Biochemist: The target is the nucleoid-associated protein B7Y25_05155 from Pseudomonadota, with this sequence: MQNFSKMMKEAQKLQSNMASIQEKVAQQTVEGSSGAGLVKILFNGKGDVLSISLDPSLLNPDEGDVLEDLLVAAFSDGKHKAEAMMADEMEKVMGGMKGLGGLSLPF

The starting design is a 93-residue minibinder: SDAREELERRFRRVRDFLARISGDPEEAERNARETMDLVERHERDGIDENVDAILLAVRAGDPEAALALMPGPDDPEAIARIVERIRAKRRAA

Where does it sit?

Structural biologist: Mainly along the target helix running from Gly64 to His80, which mixes acidic residues (Asp65, Glu68, Asp69) with nonpolar ones (Leu70, Leu71, Val72, Phe75). It also reaches a strand at Ile52, a short helix from Ser57 to Leu59, and a loop at Gly35 and Ala36. The structures are computed, and every verdict on binding is a prediction from a modeled interface, not a measurement.

Biochemist: The first step is R13Y and V14F in the binder's helix 1, with K89R in helix 5. What happens?

Structural biologist: Predicted affinity decreases sharply, and the model cannot place the binder reliably. Arg13 had a salt bridge to the target's Asp65, which tyrosine cannot make, and phenylalanine adds bulk where Val14 only grazed the target's Asp69 and Leu70. Either could matter, and K89R isn't cleared. The starting design stays.

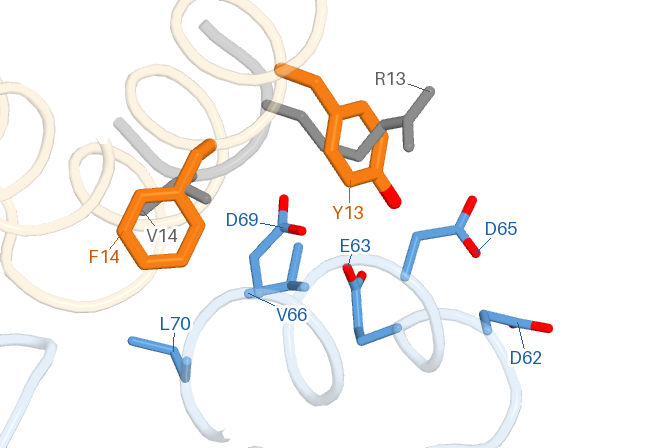
R13Y and V14F near the target's Asp65, Asp69 and Leu70, with old side chains gray, new ones orange and target residues blue. Only one of the repeated predictions is pictured each time, with dashes for its possible hydrogen bonds; some don't hold up in repeat predictions, and the text doesn't count them.

Biochemist: What about R44I in helix 2 and P71R in helix 4?

Structural biologist: That pair is predicted to bind much more tightly, and it becomes the best design so far. Neither position holds a lasting target contact, before or after. The binder settles differently, bringing His42 against the target's Phe75, Asp48 against its Val49, and Val51 against its Leu71. The effect is presumably indirect, perhaps through the binder's own shape, and I can't assign it to either swap.

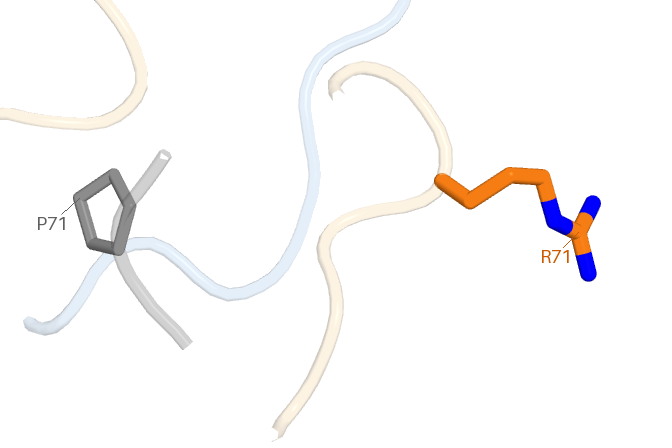
P71R, with the old binder laid onto the new pose and no target residue close enough to draw.

Biochemist: On that background, N31E in helix 2 and I47M in the following loop?

Structural biologist: The result is far inferior by the score, so it is dropped. Glu31 keeps asparagine's contact with the target's Ala36 and adds a hydrogen bond to its backbone, while position 47 stays off the target. But the binder moves, losing contacts with the target's Val49, Ile52 and Leu71, which may outweigh the new bond.

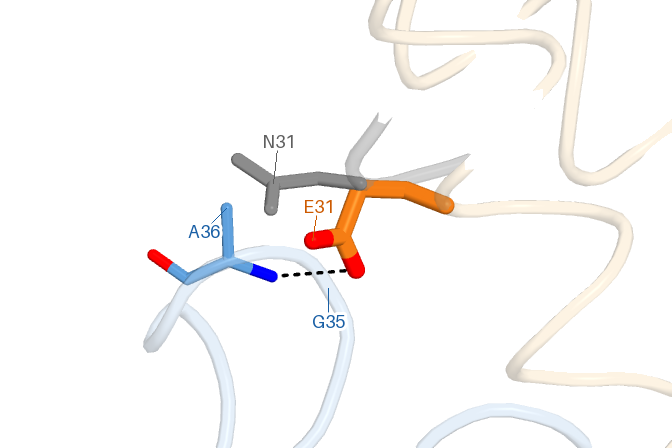
N31E beside the target's Gly35 and Ala36.

Biochemist: And L38A and H42N in helix 2, with D48P in the loop?

Structural biologist: Predicted affinity is essentially unchanged, and the swaps aren't kept. The binder's Leu38 lay across the target's Ala73, Ser76 and Asp77; alanine reaches only Ala73. Asn42 keeps the target's Val72 but loses Phe75, while Pro48 retains aspartate's neighbors. New contacts, from Ile44 to the target's Phe75 and Thr35 to its Asp69, may compensate.

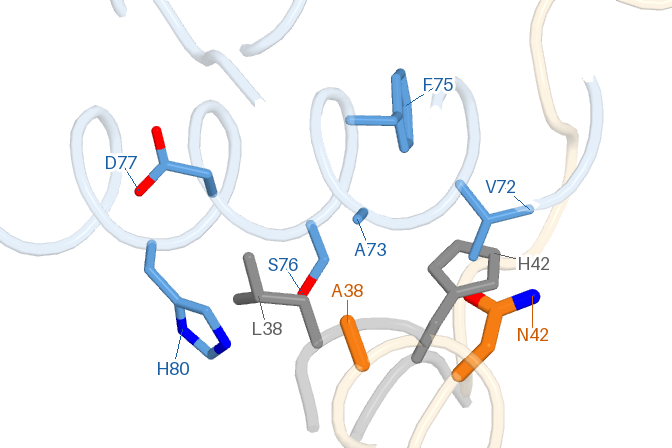
L38A and H42N facing the target's Val72, Ala73, Phe75 and Ser76.

Biochemist: Next come R10W, E27K and L67H, in helices 1, 2 and 4.

Structural biologist: That variant is far less likely to bind, by the model, which finds no convincing placement for it. The binder's Glu27 and Leu67 were only at the fringe of the interface, but Arg10 formed a salt bridge with the target's Asp69. Losing that charge is a plausible cause, though it isn't tested alone. Nothing carries forward.

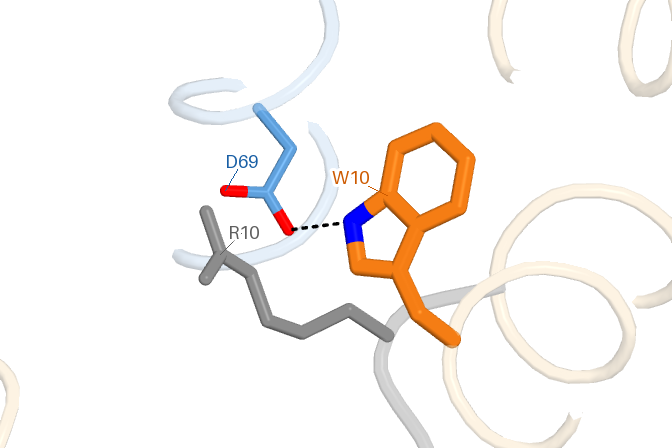
R10W next to the target's Asp69.

Biochemist: How do T35I in helix 2 and M70Q in helix 4 fare?

Structural biologist: They are about level by the score, so the best design so far stands. Ile35 keeps threonine's contacts with the target's Leu70 and Ala73 and adds Asp69. Gln70 preserves methionine's backbone hydrogen bond to the target's Ile52, and trades contact with Ser53 for a hydrogen bond to the Leu54 backbone. The exposed edge of that strand seems able to accept a polar partner here.

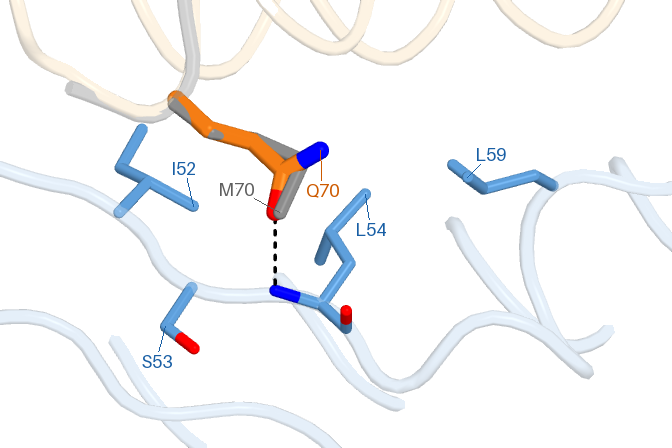
M70Q along the target's Ile52, Ser53 and Leu54.

Biochemist: What of F17L in helix 1, with E40P and H42R in helix 2?

Structural biologist: They are predicted to diminish binding and are set aside. The ring of Phe17 spanned the target's Ser57, Leu58, Glu63 and Val66, whereas the smaller leucine reaches only Val66. Arg42 gives up histidine's contacts with the target's Val72 and Phe75, a nonpolar patch ill suited to a charge. Pro40 gains Val72, but proline may also strain the binder's helix.

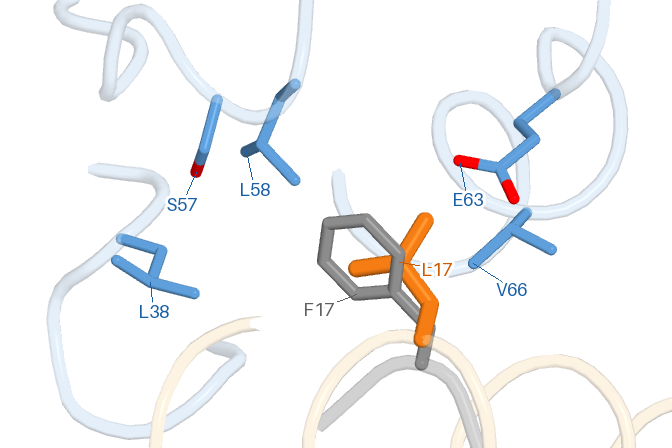
F17L near the target's Ser57, Leu58, Glu63 and Val66.

Biochemist: Now V58I in helix 3 and L67I in helix 4?

Structural biologist: This design is predicted to bind much more weakly, and isn't kept. Val58 nestled against the target's Leu59 and Leu67; isoleucine retains only the latter. The binder's own position 67 loses its faint touch on that Leu59. The whole binder shifts, also losing contacts with the target's Leu71 and Phe75, so perhaps even one extra carbon at 58 fits poorly.

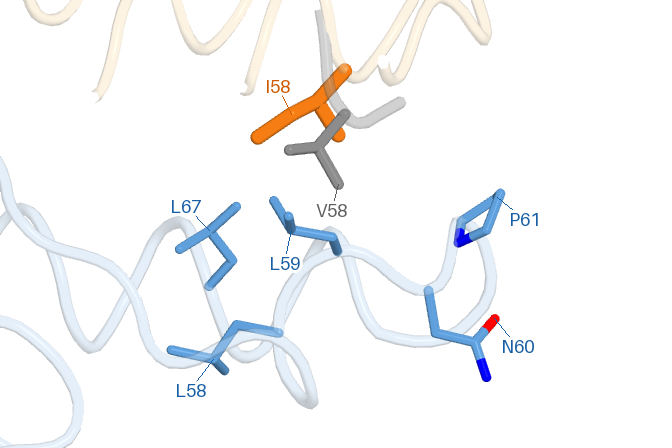
V58I near the target's Leu59 and Leu67.

Biochemist: And V58I paired with N31D?

Structural biologist: Predicted affinity decreases steeply here too, so both are discarded. Ile58 again loses the target's Leu59, and Asp31 only skims the target's Ala36, where asparagine rested against it. The binder moves and sheds contacts with the target's Val49, Ile52 and Leu71. The shared swap draws suspicion, though N31D could contribute.

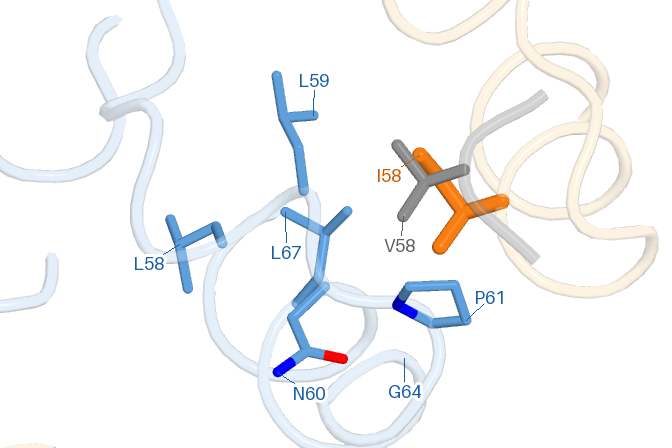
V58I with the target's Leu59, Pro61, Gly64 and Leu67.

Biochemist: What do R13A and F17L in helix 1 do alongside L55Y in helix 3?

Structural biologist: The trio is far inferior by the score and goes no further. Ala13 no longer reaches the target's Asp65, and Leu17 again keeps only its Val66. Leu55 lay against the target's Leu67 and Glu68, but the larger tyrosine meets its Met86 instead as the binder repositions. Each swap disturbs an existing contact, so I can't single one out.

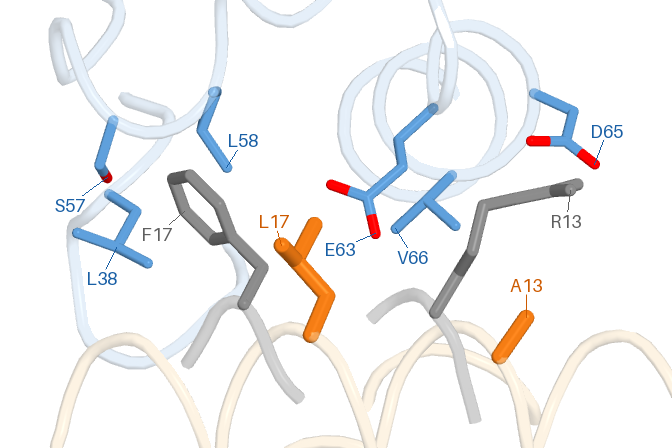
F17L and R13A near the target's Leu58, Glu63, Asp65 and Val66.

Biochemist: Then L38M and H42W, a turn apart in helix 2?

Structural biologist: They are predicted to diminish binding greatly, and neither is retained. The local contacts don't explain it: Met38 reproduces leucine's, and Trp42 keeps the target's Val72 and Phe75 while adding Ser76. Elsewhere, helix 3 changes partners, with Val51 leaving the target's Leu71 for Phe75, and Asp48 loses the target's Val49. The bulky indole might be displacing that part of the binder.

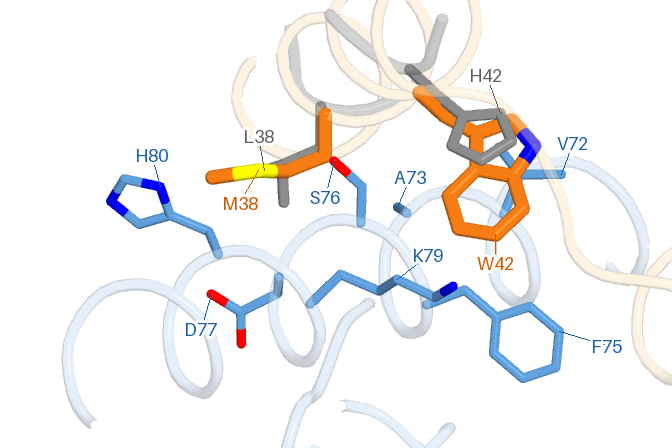
L38M and H42W against the target's Val72, Ala73, Phe75, Ser76 and Asp77.

Biochemist: What about N31E and D48P together with I54V in helix 3?

Structural biologist: Predicted affinity increases, making this the best design so far. Glu31 hydrogen-bonds to the backbone of the target's Ala36. Pro48 keeps the target's Phe75 but releases Val49, and the smaller Val54 keeps its Ile52 but releases Leu54. Meanwhile the binder's Asn50 and Val51 pick up that Val49, and Ile47 reaches the target's Val72. A stiffer loop may help seat this region. Still, N31E appeared earlier in a losing step and D48P in a neutral one, so the credit belongs to the combination.

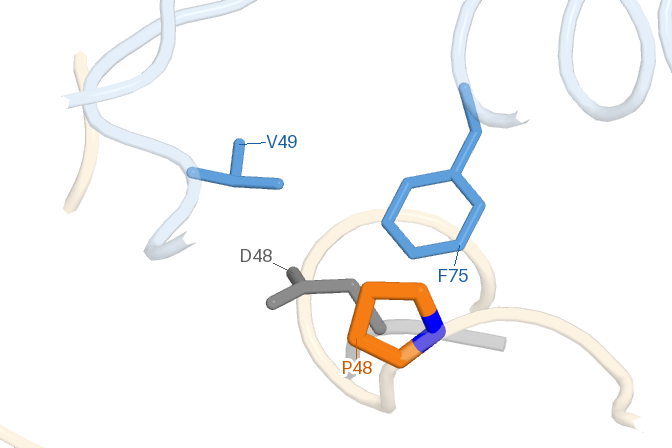
D48P beside the target's Val49 and Phe75.

Biochemist: From there, L38A with N50G in helix 3?

Structural biologist: By the model, that is much less likely to bind, so it is dropped. Ala38 again loses the target's Ser76 and Asp77, Gly50 loses its Val49, and the binder's Arg10 and Arg13 lose some packing too. Since L38A was tolerated in different company, I suspect the glycine, which could loosen the start of helix 3, but the background has also changed.

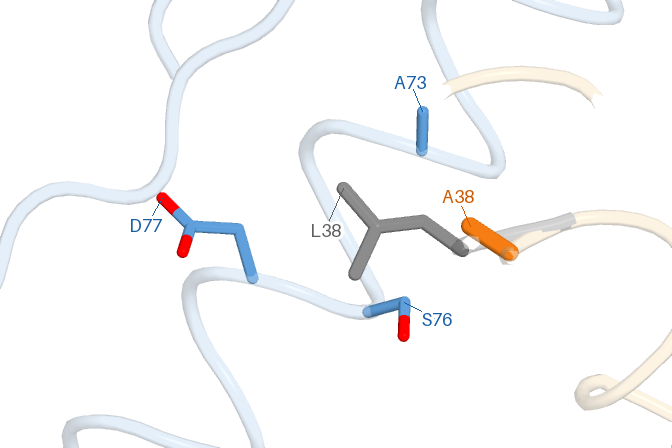
L38A opposite the target's Ala73, Ser76 and Asp77.

Biochemist: How does R10Q do with V58I?

Structural biologist: It is predicted to bind far more weakly and is not carried forward. Gln10 loses arginine's salt bridge to the target's Asp69, and Ile58 leaves the target's Leu59 and Leu67 altogether. As the binder shifts, Arg13 also loses its salt bridge to the target's Asp65. Both swaps are plausible causes.

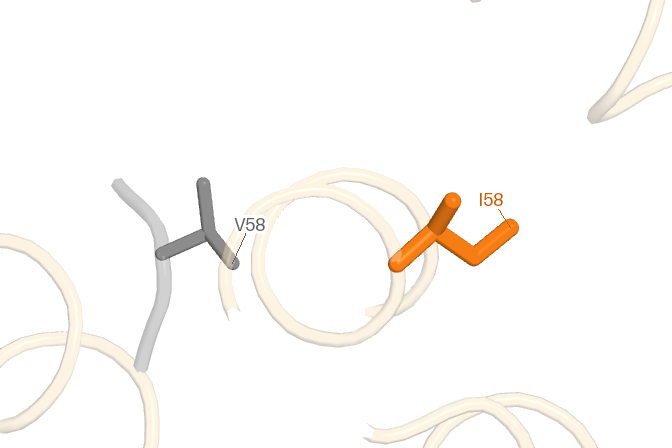
V58I, with the old binder laid onto the new pose and no target residue near enough to draw.

Biochemist: And M36F in helix 2, with N50G and M70Q?

Structural biologist: Those are far inferior by the score, leaving the best design so far in place. Phe36 leans on the target's Asp69, which methionine only brushed, while Arg10 loses its packing there. Gly50 again gives up the target's Val49. Gln70 bonds to the backbone of the target's Leu54, but this time the backbone bond to Ile52 is gone. M70Q was tolerated before, so its partners or the new background may be responsible.

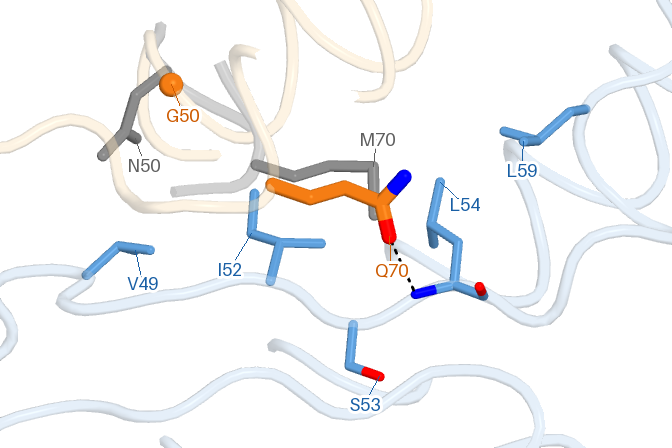
M70Q and N50G near the target's Val49, Ile52, Ser53 and Leu54.

Biochemist: What happens with R59H in helix 3 and M70H?

Structural biologist: Predicted affinity decreases markedly, and both are rejected. Arg59 made salt bridges to the target's Asp65 and Glu68 and a hydrogen bond to its Gly64 backbone. Histidine, shorter and mostly neutral, merely rests against Gly64. His70 loses methionine's whole hold on the target's strand, so two separate anchors go at once.

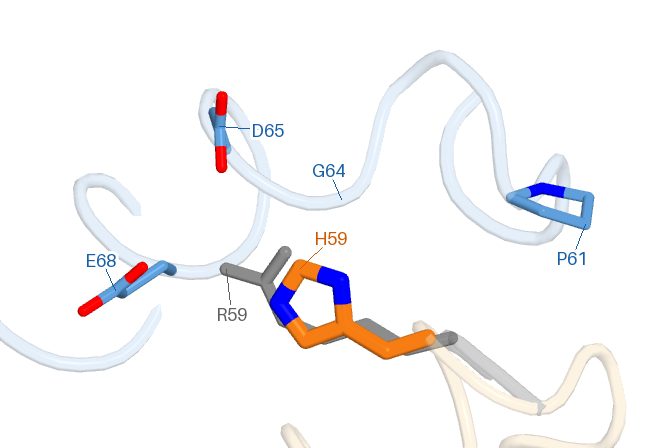
R59H near the target's Gly64, Asp65 and Glu68.

Biochemist: And V14R with M70L?

Structural biologist: The variant is far less likely to bind, by the model, and yields no trustworthy complex, so it is dropped. Arginine puts a long, charged chain where Val14 sat just short of the target's Val66, Asp69 and Leu70. Branched leucine may follow the target's strand less well than methionine. Without a reliable structure, both ideas are guesses.

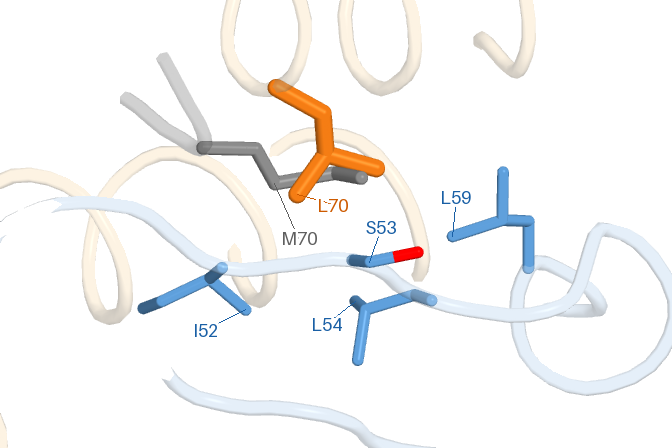
M70L by the target's Ile52, Ser53 and Leu54.

Biochemist: What about L18N, V58Y and R71M, in helices 1, 3 and 4?

Structural biologist: They are predicted to diminish binding severely, and the binder's placement becomes uncertain. Asparagine makes a polar residue of Leu18, which covered the target's Gly35, and methionine replaces Arg71, which only grazed the target's Leu50 and Ser51. Tyrosine is much larger than Val58, so crowding near the target's Leu59 would fit the isoleucine results, though it isn't isolated. None is kept.

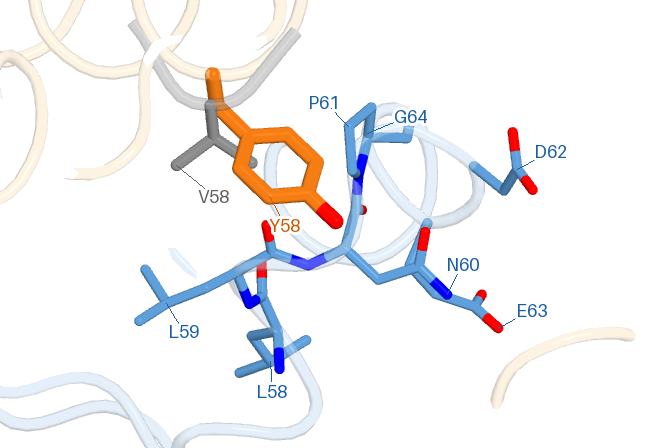
V58Y, with the variant laid onto the earlier design's pose, near the target's Leu58, Leu59, Asn60 and Pro61.

Biochemist: Which design is best overall?

Structural biologist: The one carrying R44I, P71R, N31E, D48P and I54V. It is predicted to bind much more tightly than the start, with a confidently modeled interface. Its sequence is: SDAREELERRFRRVRDFLARISGDPEEAEREARETMDLVERHEIDGIPENVDAVLLAVRAGDPEAALALMRGPDDPEAIARIVERIRAKRRAA

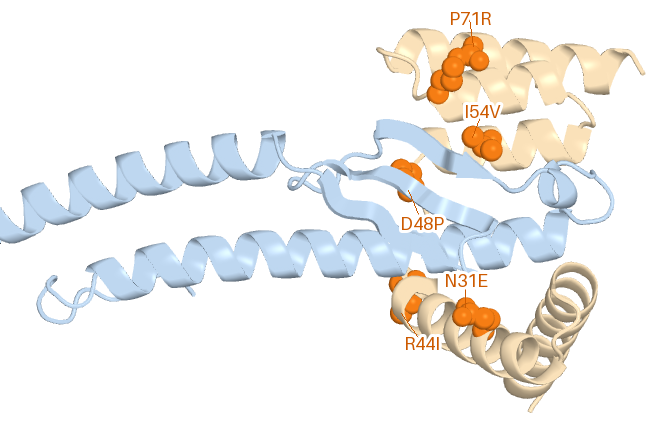
The final complex, with the target pale blue, the binder pale orange and side chains that differ from the start as orange spheres.

Biochemist: So what does this target want from a binder?

Structural biologist: Every step combines swaps, so the lessons for single positions are inferences. The predictions favor positive charges facing the target's acidic residues: Arg10 to Asp69, Arg13 to Asp65, and Arg59 to Asp65 and Glu68. Arg20 also pairs with the target's Glu63, though it is never varied.

They also favor close-fitting packing. A broad ring at binder position 17 covers the target's Leu58 and Val66, and Leu38 and Val39 lie along its long helix. His42, Ile47 and Pro48 gather at the target's Phe75, while Val51, Val54, Leu55 and Val58 cover the patch formed by its Val49, Ile52, Leu59, Leu67 and Leu71. Position 70 seems to suit a flexible, unbranched side chain, with its backbone bonded to the target's Ile52.

The predictions argue against removing the arginines at 10, 13 or 59, shrinking Phe17, placing glycine at 50, or enlarging positions 14, 42, 55 or 58. They favor judging the whole fit over any one added contact, since the largest predicted gain comes from swaps that make no lasting contact with the target.